User: What surface does this 63-residue minibinder cover on its target, DNA polymerase epsilon subunit 4 from Staphylinoidea?

Target: MEDSEVVDQPETSQEEEPSENASPDKSSRSKLLKLPLARVKSIMKSDPDCQLISQDAIFLVTKASELFIELLAKETVNVTNQSKRKTVMKRDLEKVVETAANLCFLDGMLDS

Starting binder: SAAEFIREFFKYIGGEEETEDRFIKVFVRLLKNEKPFRLFLKGLSPEAQEIFIEARKAFLASQ

The predicted pose of the binder on its target:
């Protein structure tokens, strides 16, 4: 059944099929991680500046956190694949954080 | 299977929920820091940027 999704790739044997370019919307696939709203709310409230948090803010931050983790995982798997391994390691995430300028806010987080 | 991938990812980087919480906490802090947030956006597609911008706006408005 989902194996038919893999069959969506036969165009590469037929001719150059830009279907991977023609469907850039990753949100339908990136919705695979679900974070509990209560957990994200708790994390948001741990900041003393956040006294009253709207339900809309909790929802939107939750969805953004899911996307952030998915993007980070995707980049990390890319490093794993480049290393010819099939198992993700902590060093793969460390390399992502070290090499991506836009992830500098994560510096030092992985030291422990 | 996609859920299994994310769980495997956190398992290999040092734990399950506790590690996930640390990433979310750092990310929530990022939403309040304009310069690092703007830098974070530069590496992303316009679609992803919009999601993060809307979350930040809602978060800041609720303070």
């Amino acid at each position: 059944m989902e194996d038919s999704e893999v069959v969506d790739q036969p165009e590469t044997s037929q001719e150059e099929e830009p279907s991977e370019n023609a469907s850039p919307d990753k949100s339908s696939r990136s919705k695979l991680l679900k974070l509990p709203l209560a957990r994200v709310k708790s994390i948001m409230k741990s900041d003393p500046d956040c006294q009253l948090i709207s339900q809309d803010a909790i929802f939107l931050v939750t969805k953004a956190s899911e996307l952030f983790i998915e993007l980070l995982a995707k980049e990390t798997v890319n490093v794993t694949n480049q290393s010819k391994r099939k198992t993700v390691m902590k060093r793969d995430l460390e390399k992502v954080v070290e090499t991506a300028a836009n992830l500098c806010f994560l510096d030092g987080m992985l030291d422990s | 299977s996609a859920a299994e991938f994310i769980r495997e990812f956190f398992k290999y980087i040092g734990g399950e929920e506790e590690t996930e919480d640390r990433f979310i906490k750092v990310f929530v802090r990022l939403l309040k820091n304009e310069k690092p947030f703007r830098l974070f956006l530069k590496g992303l597609s316009p679609e992803a940027q919009e999601i993060f911008i809307e979350a930040r706006k809602a978060f800041l408005a609720s303070q």

Advisor: It covers a mostly hydrophobic stretch of helices and loops, including target I43, M44, A64, F68 and L72, bordered by charged R39, D47 and D49. The structures and the effects of all substitutions are inferred by computation, not measured. Each mutant is compared with the reference, the best binder so far.

User: I only have budget for mutants that improve binding. Does K25E/L44F/A48M qualify?

Advisor: It doesn't; predicted binding is flat. Binder position 25 rests on target I43 with either charge. The larger F44, in a binder loop, and M48, in helix 4, turn glancing contacts into packing against target L71 and, for M48, L67, without a net benefit.

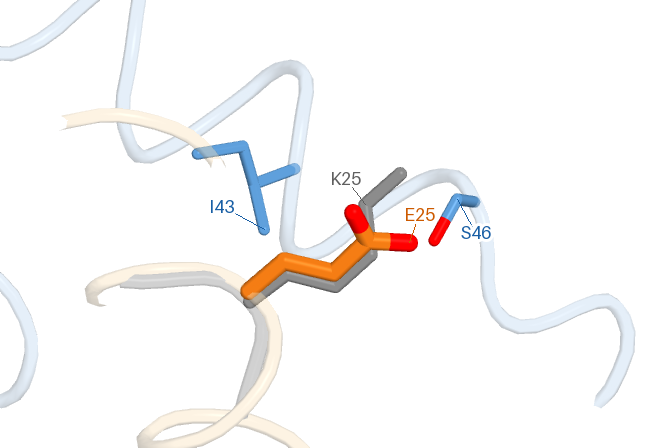
K25E near target I43 and S46, with the old side chain gray, the new one orange and target residues blue. Dashes in these pictures mark polar contacts in a single prediction; some don't hold up in repeat predictions, and the text doesn't count them.

User: Is K25E/V26L/L31W predicted to bind more strongly?

Advisor: No, it is predicted to bind more weakly. All three helix 2 positions keep their partners, and W31 adds target A64, but binder I51 loses A64 and V28 loses target M44. The larger side chains may crowd their neighbours.

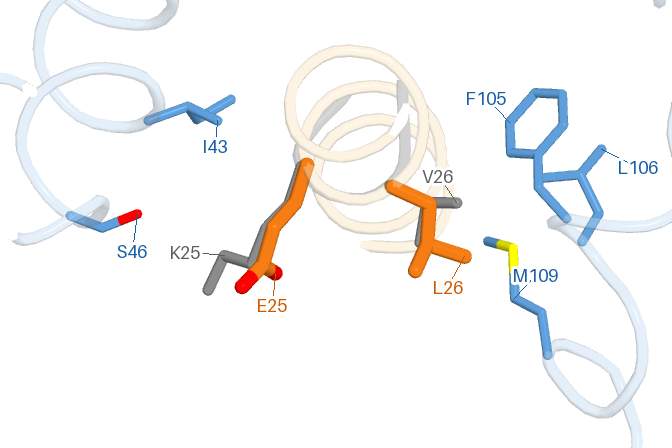
V26L and K25E near target I43, F105, L106 and M109.

User: Consider Y12M/D21G/R22W. Does it raise, lower or preserve binding?

Advisor: It lowers predicted binding. Binder M12 keeps target V88, but G21 gives up a salt bridge to target R39, and glycine may also loosen helix 2. Binder W22 settles against target M109 and L110 while binder F23 loses both, suggesting competition for that patch.

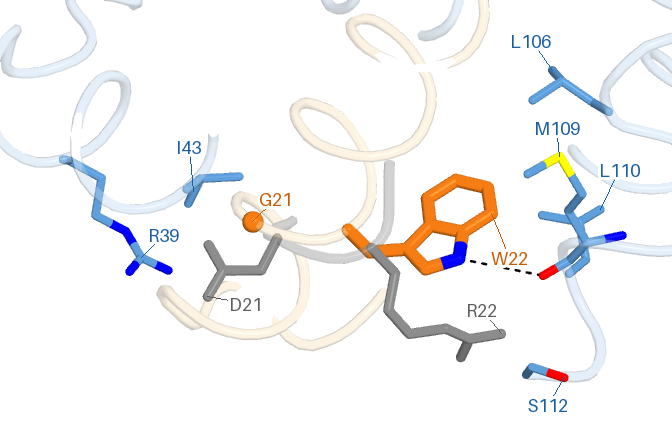
R22W and D21G near target R39, I43, M109 and L110.

User: Would F5W/F23Y/F59Y bind less well than the reference?

Advisor: No, it is expected to bind about as well. In helix 1, W5 reaches target E70 and A73. Binder Y23 trades target M109 for L106, and Y59 keeps target M44 and V61. Exchanging these aromatic rings seems tolerated.

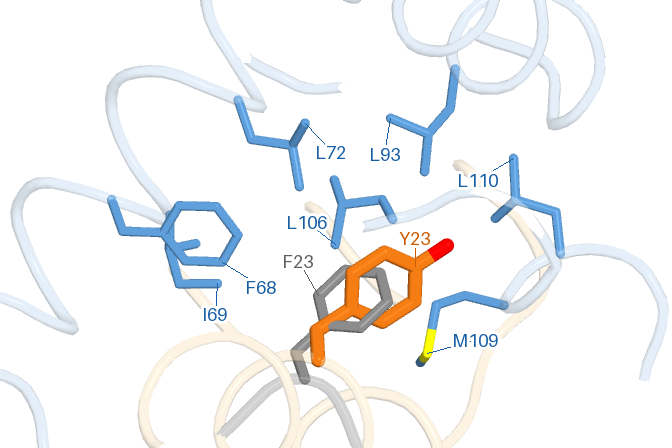
F23Y among target L72, L93, L106 and L110.

User: Would I24N/V26I/F27V disrupt binding?

Advisor: Yes, predicted binding weakens. Binder N24 forms a hydrogen bond with target S65 but loses isoleucine's contacts with target L35 and I69. Binder I26 trades target F105 for F68, and the smaller V27 loses target A64. The new bond probably cannot repay the lost hydrophobic burial.

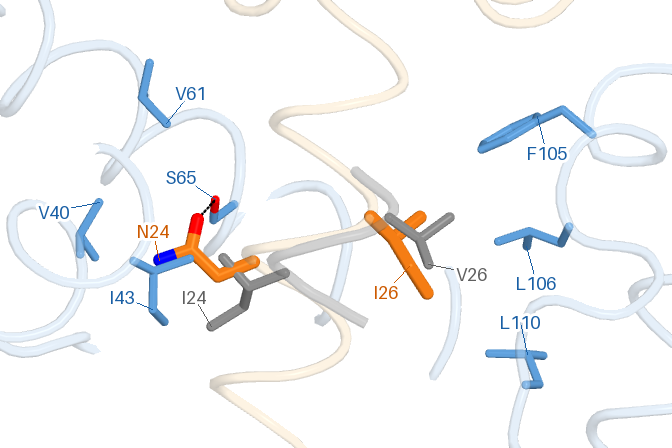
V26I and I24N near target V40, I43, S65 and L106.

User: Does E17D/F23Y/L31F earn a place in my budget?

Advisor: It doesn't; computed binding stays level. The shorter binder D17 still pairs with target R39, Y23 retains its hydrophobic partners and adds target L106, and F31 stays on target V61. Each largely preserves the original chemistry.

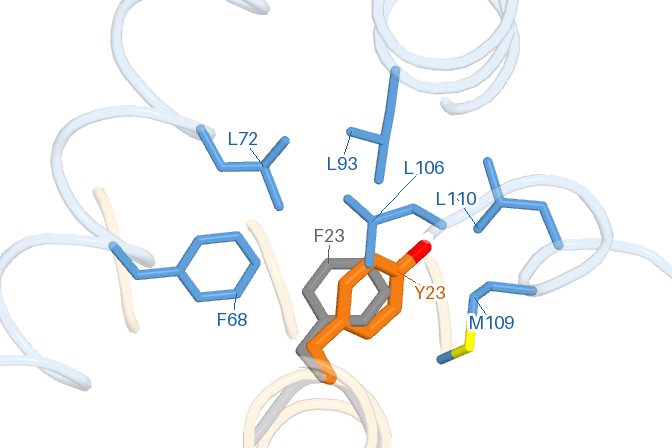
F23Y among target L72, L93, L106 and M109.

User: Is L31F/F52M/A55F predicted to bind more strongly?

Advisor: No, far more weakly, and the prediction gives no reliable placement from which to read contacts. In the reference, helix 4 sets F52 against target A64, L67, F68 and L71, and A55 against target L60 and V61. Since L31F was tolerated earlier, losing the ring at 52 or forcing one in at 55 is the likelier cause.

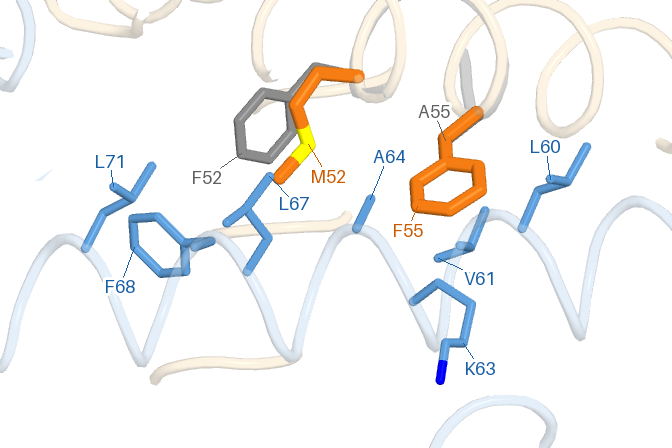
F52M and A55F laid onto the reference pose, near target L60, V61, A64 and F68.

User: What does F9I/R22Y/F27K do to binding?

Advisor: It sharply lowers predicted binding, and the binder shifts. Binder I9 loses target T76 and V88, while Y22 keeps the hydrogen bond to the backbone of target M109. Binder K27 loses target F68 and puts a charge where a ring was packed, which is probably costly.

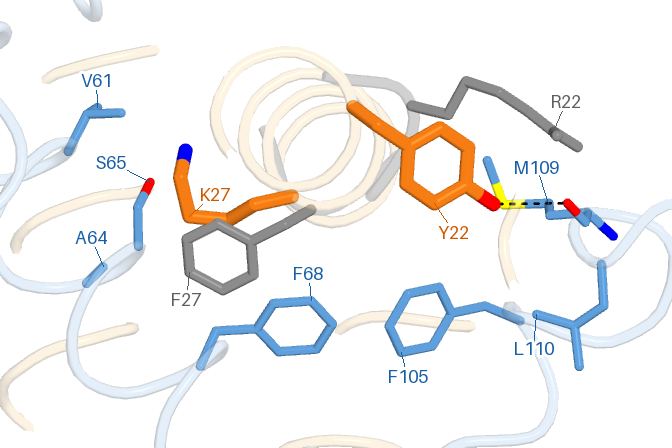
F27K and R22Y near target A64, S65, F68 and M109.

User: Would A3S/I6Q/V26A bind less well than the reference?

Advisor: No, it is predicted to bind better and becomes the reference. Binder position 3 has no stable partner either way, Q6 loses isoleucine's contact with target L33, and A26 keeps target F105 and M109 but drops L106. These contacts don't explain the gain, though a small residue at 26 may help helix 2 settle.

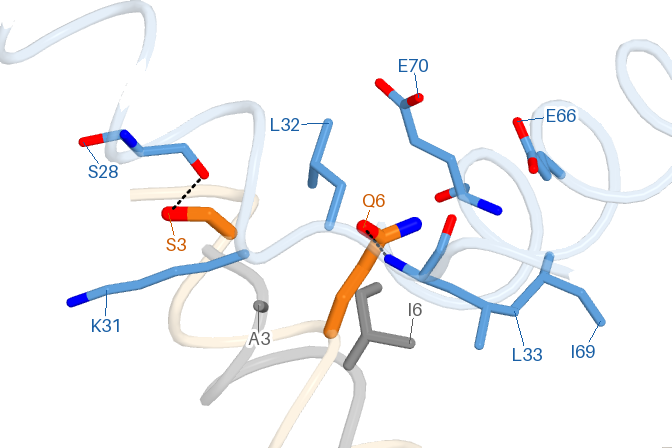
I6Q and A3S near target K31, L33 and E70.

User: Would adding R22Y/F23I/L31V disrupt binding?

Advisor: Yes, modelled binding falls. Binder Y22 lacks the hydrogen bond to target M109 this time, I23 contacts target F68 and I69 in place of L93 and L110, and the shorter V31 leaves target V61. Helix 2 may be losing reach, but no single substitution can be blamed.

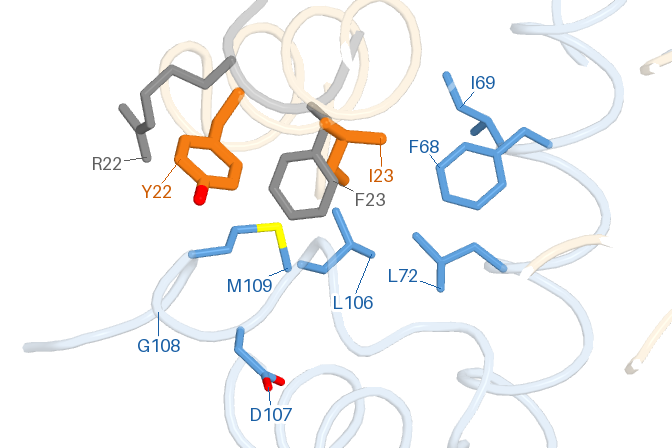
F23I and R22Y near target F68, I69, L72 and M109.

User: Does A2S/Y12R/V28L qualify for my budget?

Advisor: It qualifies; predicted binding goes up, making this the reference. Binder V28 touched target M44, whereas the longer leucine spans I43 and M44. Positions 2 and 12 make little contact before or after, so better filling of this hydrophobic patch is a plausible, unisolated cause.

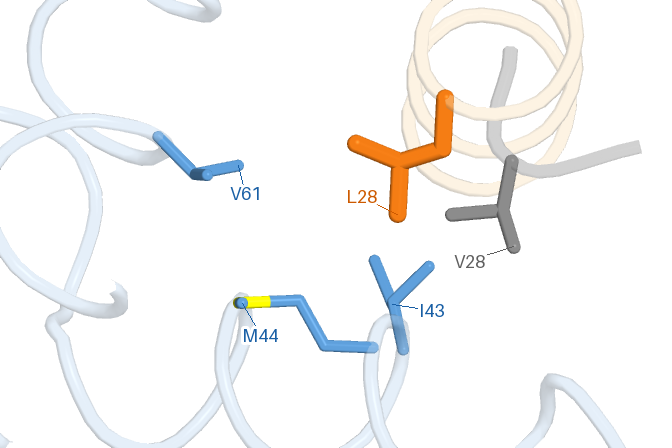
V28L near target I43, M44 and V61.

User: Is I13F/A26I/F52I predicted to bind more strongly?

Advisor: No, the prediction is weaker binding. Binder F13 loses isoleucine's contacts with target M89 and K90, while I26, like alanine, touches target M109. Binder I52 retains only target A64, leaving L67, F68 and L71, which again suggests that this patch suits a broad ring.

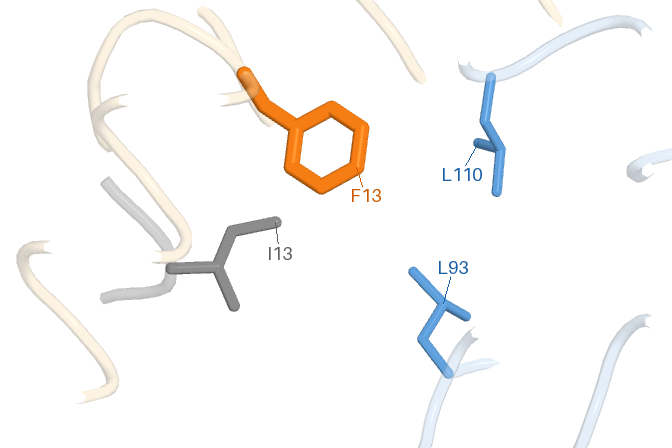
I13F near target L93 and L110, with the old binder laid onto the new pose.

User: Consider F10L/E20R/F59Y. Does it raise, lower or preserve binding?

Advisor: It raises predicted binding, and all three carry forward. Binder Y59 keeps target M44, loses V61 and gains a hydrogen bond to D47, while L10 eases away from target I69. Binder R20 moves from target I69 to L35 and replaces a salt bridge to R39 with a nearby like charge. Helix 1 gains contacts with target K31, L33 and K74, which may offset that repulsion. F59Y also appeared in a neutral mutant, so it cannot take sole credit.

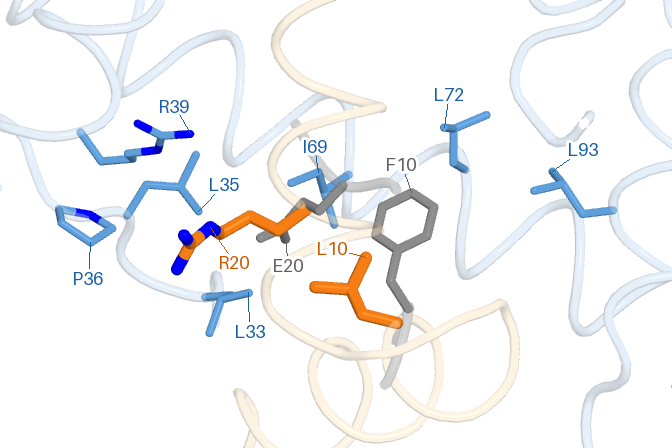
E20R and F10L near target L33, L35, R39 and I69.

User: Would Q6L/F9L/R22K bind less well than this reference?

Advisor: Yes, it is expected to bind less well. Binder Q6 by now makes hydrogen bonds to target E70 and the K31 backbone, which a leucine side chain cannot. Binder L9 trades target L72 and T76 for V88, and K22 moves from target M109 to L110. Helix 1 loses other contacts too, suggesting a looser fit.

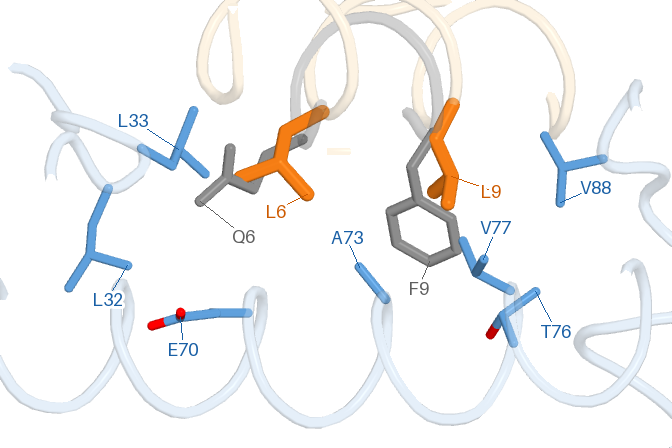
Q6L and F9L near target L33, E70, A73 and T76.

User: Would R20G/F27Y/K32N disrupt binding?

Advisor: Yes, predicted binding drops steeply. Binder G20 loses target L35, Y27 loses target S65, and neutral N32 forfeits salt bridges to target D47 and D49. Lost charge pairing, a more flexible helix and a poorly accommodated hydroxyl could all contribute.

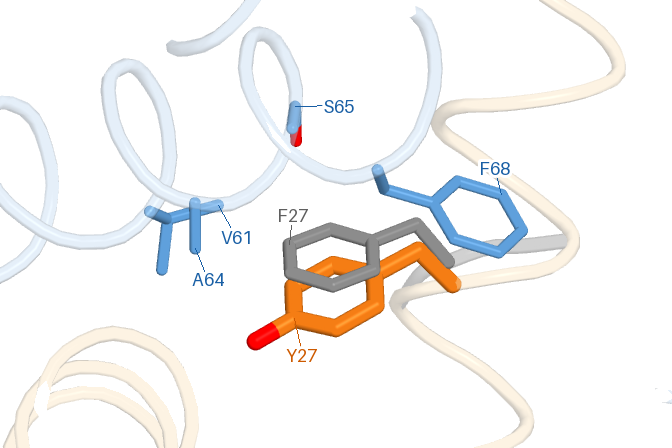
F27Y near target A64, S65 and F68.

User: Is S3G/L39K/A55V an improvement worth my budget?

Advisor: It isn't; expected binding is about the same. Binder G3 gains a backbone hydrogen bond with target K31, but binder S2 loses its contact there. In helix 3, K39 sits more firmly on target A101, and in helix 4, V55 adds target L60 and A64 to V61. Modest growth at 55 seems tolerated.

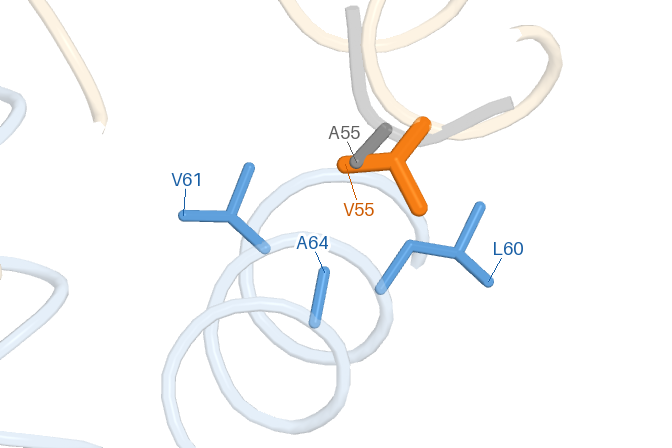
A55V near target L60, V61 and A64.

User: Is R20E/R22S/L39E predicted to bind more strongly?

Advisor: No, it is predicted to bind far more weakly. Binder E20 keeps target L35, and position 39 still only grazes target A101 and N102. The short S22 loses target M109, as does binder F23. Lost packing and added negative charge may matter, but earlier references carried E20, and the contacts don't fully explain so large a drop.

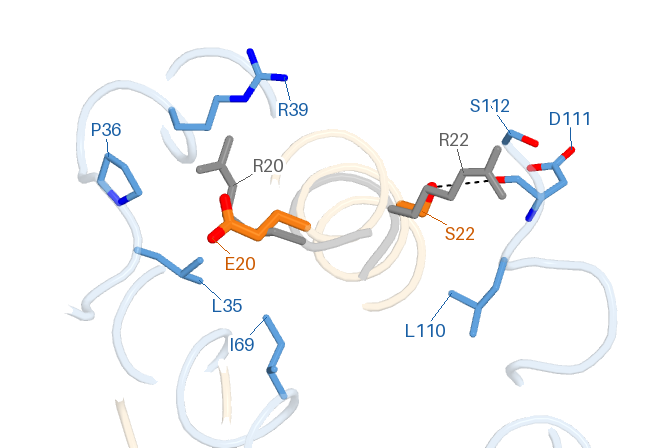
R20E and R22S near target L35, R39, L110 and D111.

User: Which design is best overall?

Advisor: The one carrying A2S, A3S, I6Q, F10L, Y12R, E20R, V26A, V28L and F59Y. It is predicted to bind far better than the start, with a confidently modelled interface.

Final binder: SSSEFQREFLKRIGGEEETRDRFIKAFLRLLKNEKPFRLFLKGLSPEAQEIFIEARKAYLASQ

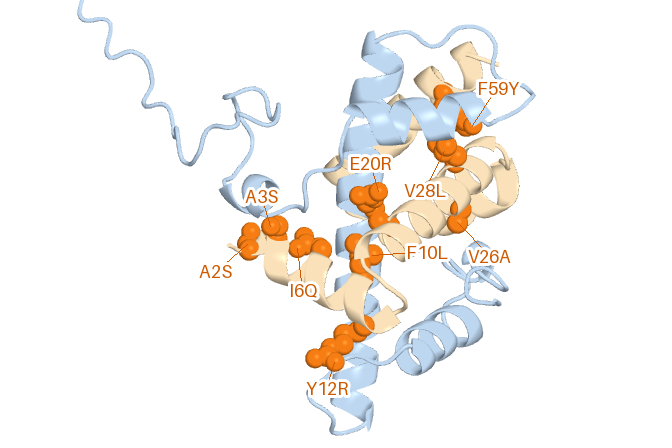
The final complex, with the target pale blue, the binder pale orange and side chains that differ from the start as orange spheres.

User: What does this target want from a binder?

Advisor: The predictions favor a hydrophobic centre, although grouped substitutions leave individual roles inferred. Binder F27, F40 and F52 gather around target F68, and an aromatic at 23 covers target L72 and L93. Aliphatic binder I24 and L28 cover target L35, I43 and M44, with small side chains at binder 26 and 55. Along helix 1, F5 and F9 lie against target A73.

At the edges, they favor polar partners: binder Q6 for target K31 and E70, D21 for target R39, K32 for target D47 and D49, and Y59 for target D47. The long binder R20 and R22 rest on target L35 and M109, respectively.

They argue against removing the rings at binder 9, 23, 27 or 52, putting polar groups at 24 or 27, placing glycine in helix 2, removing the charge at 32 or adding a bulky ring at 55.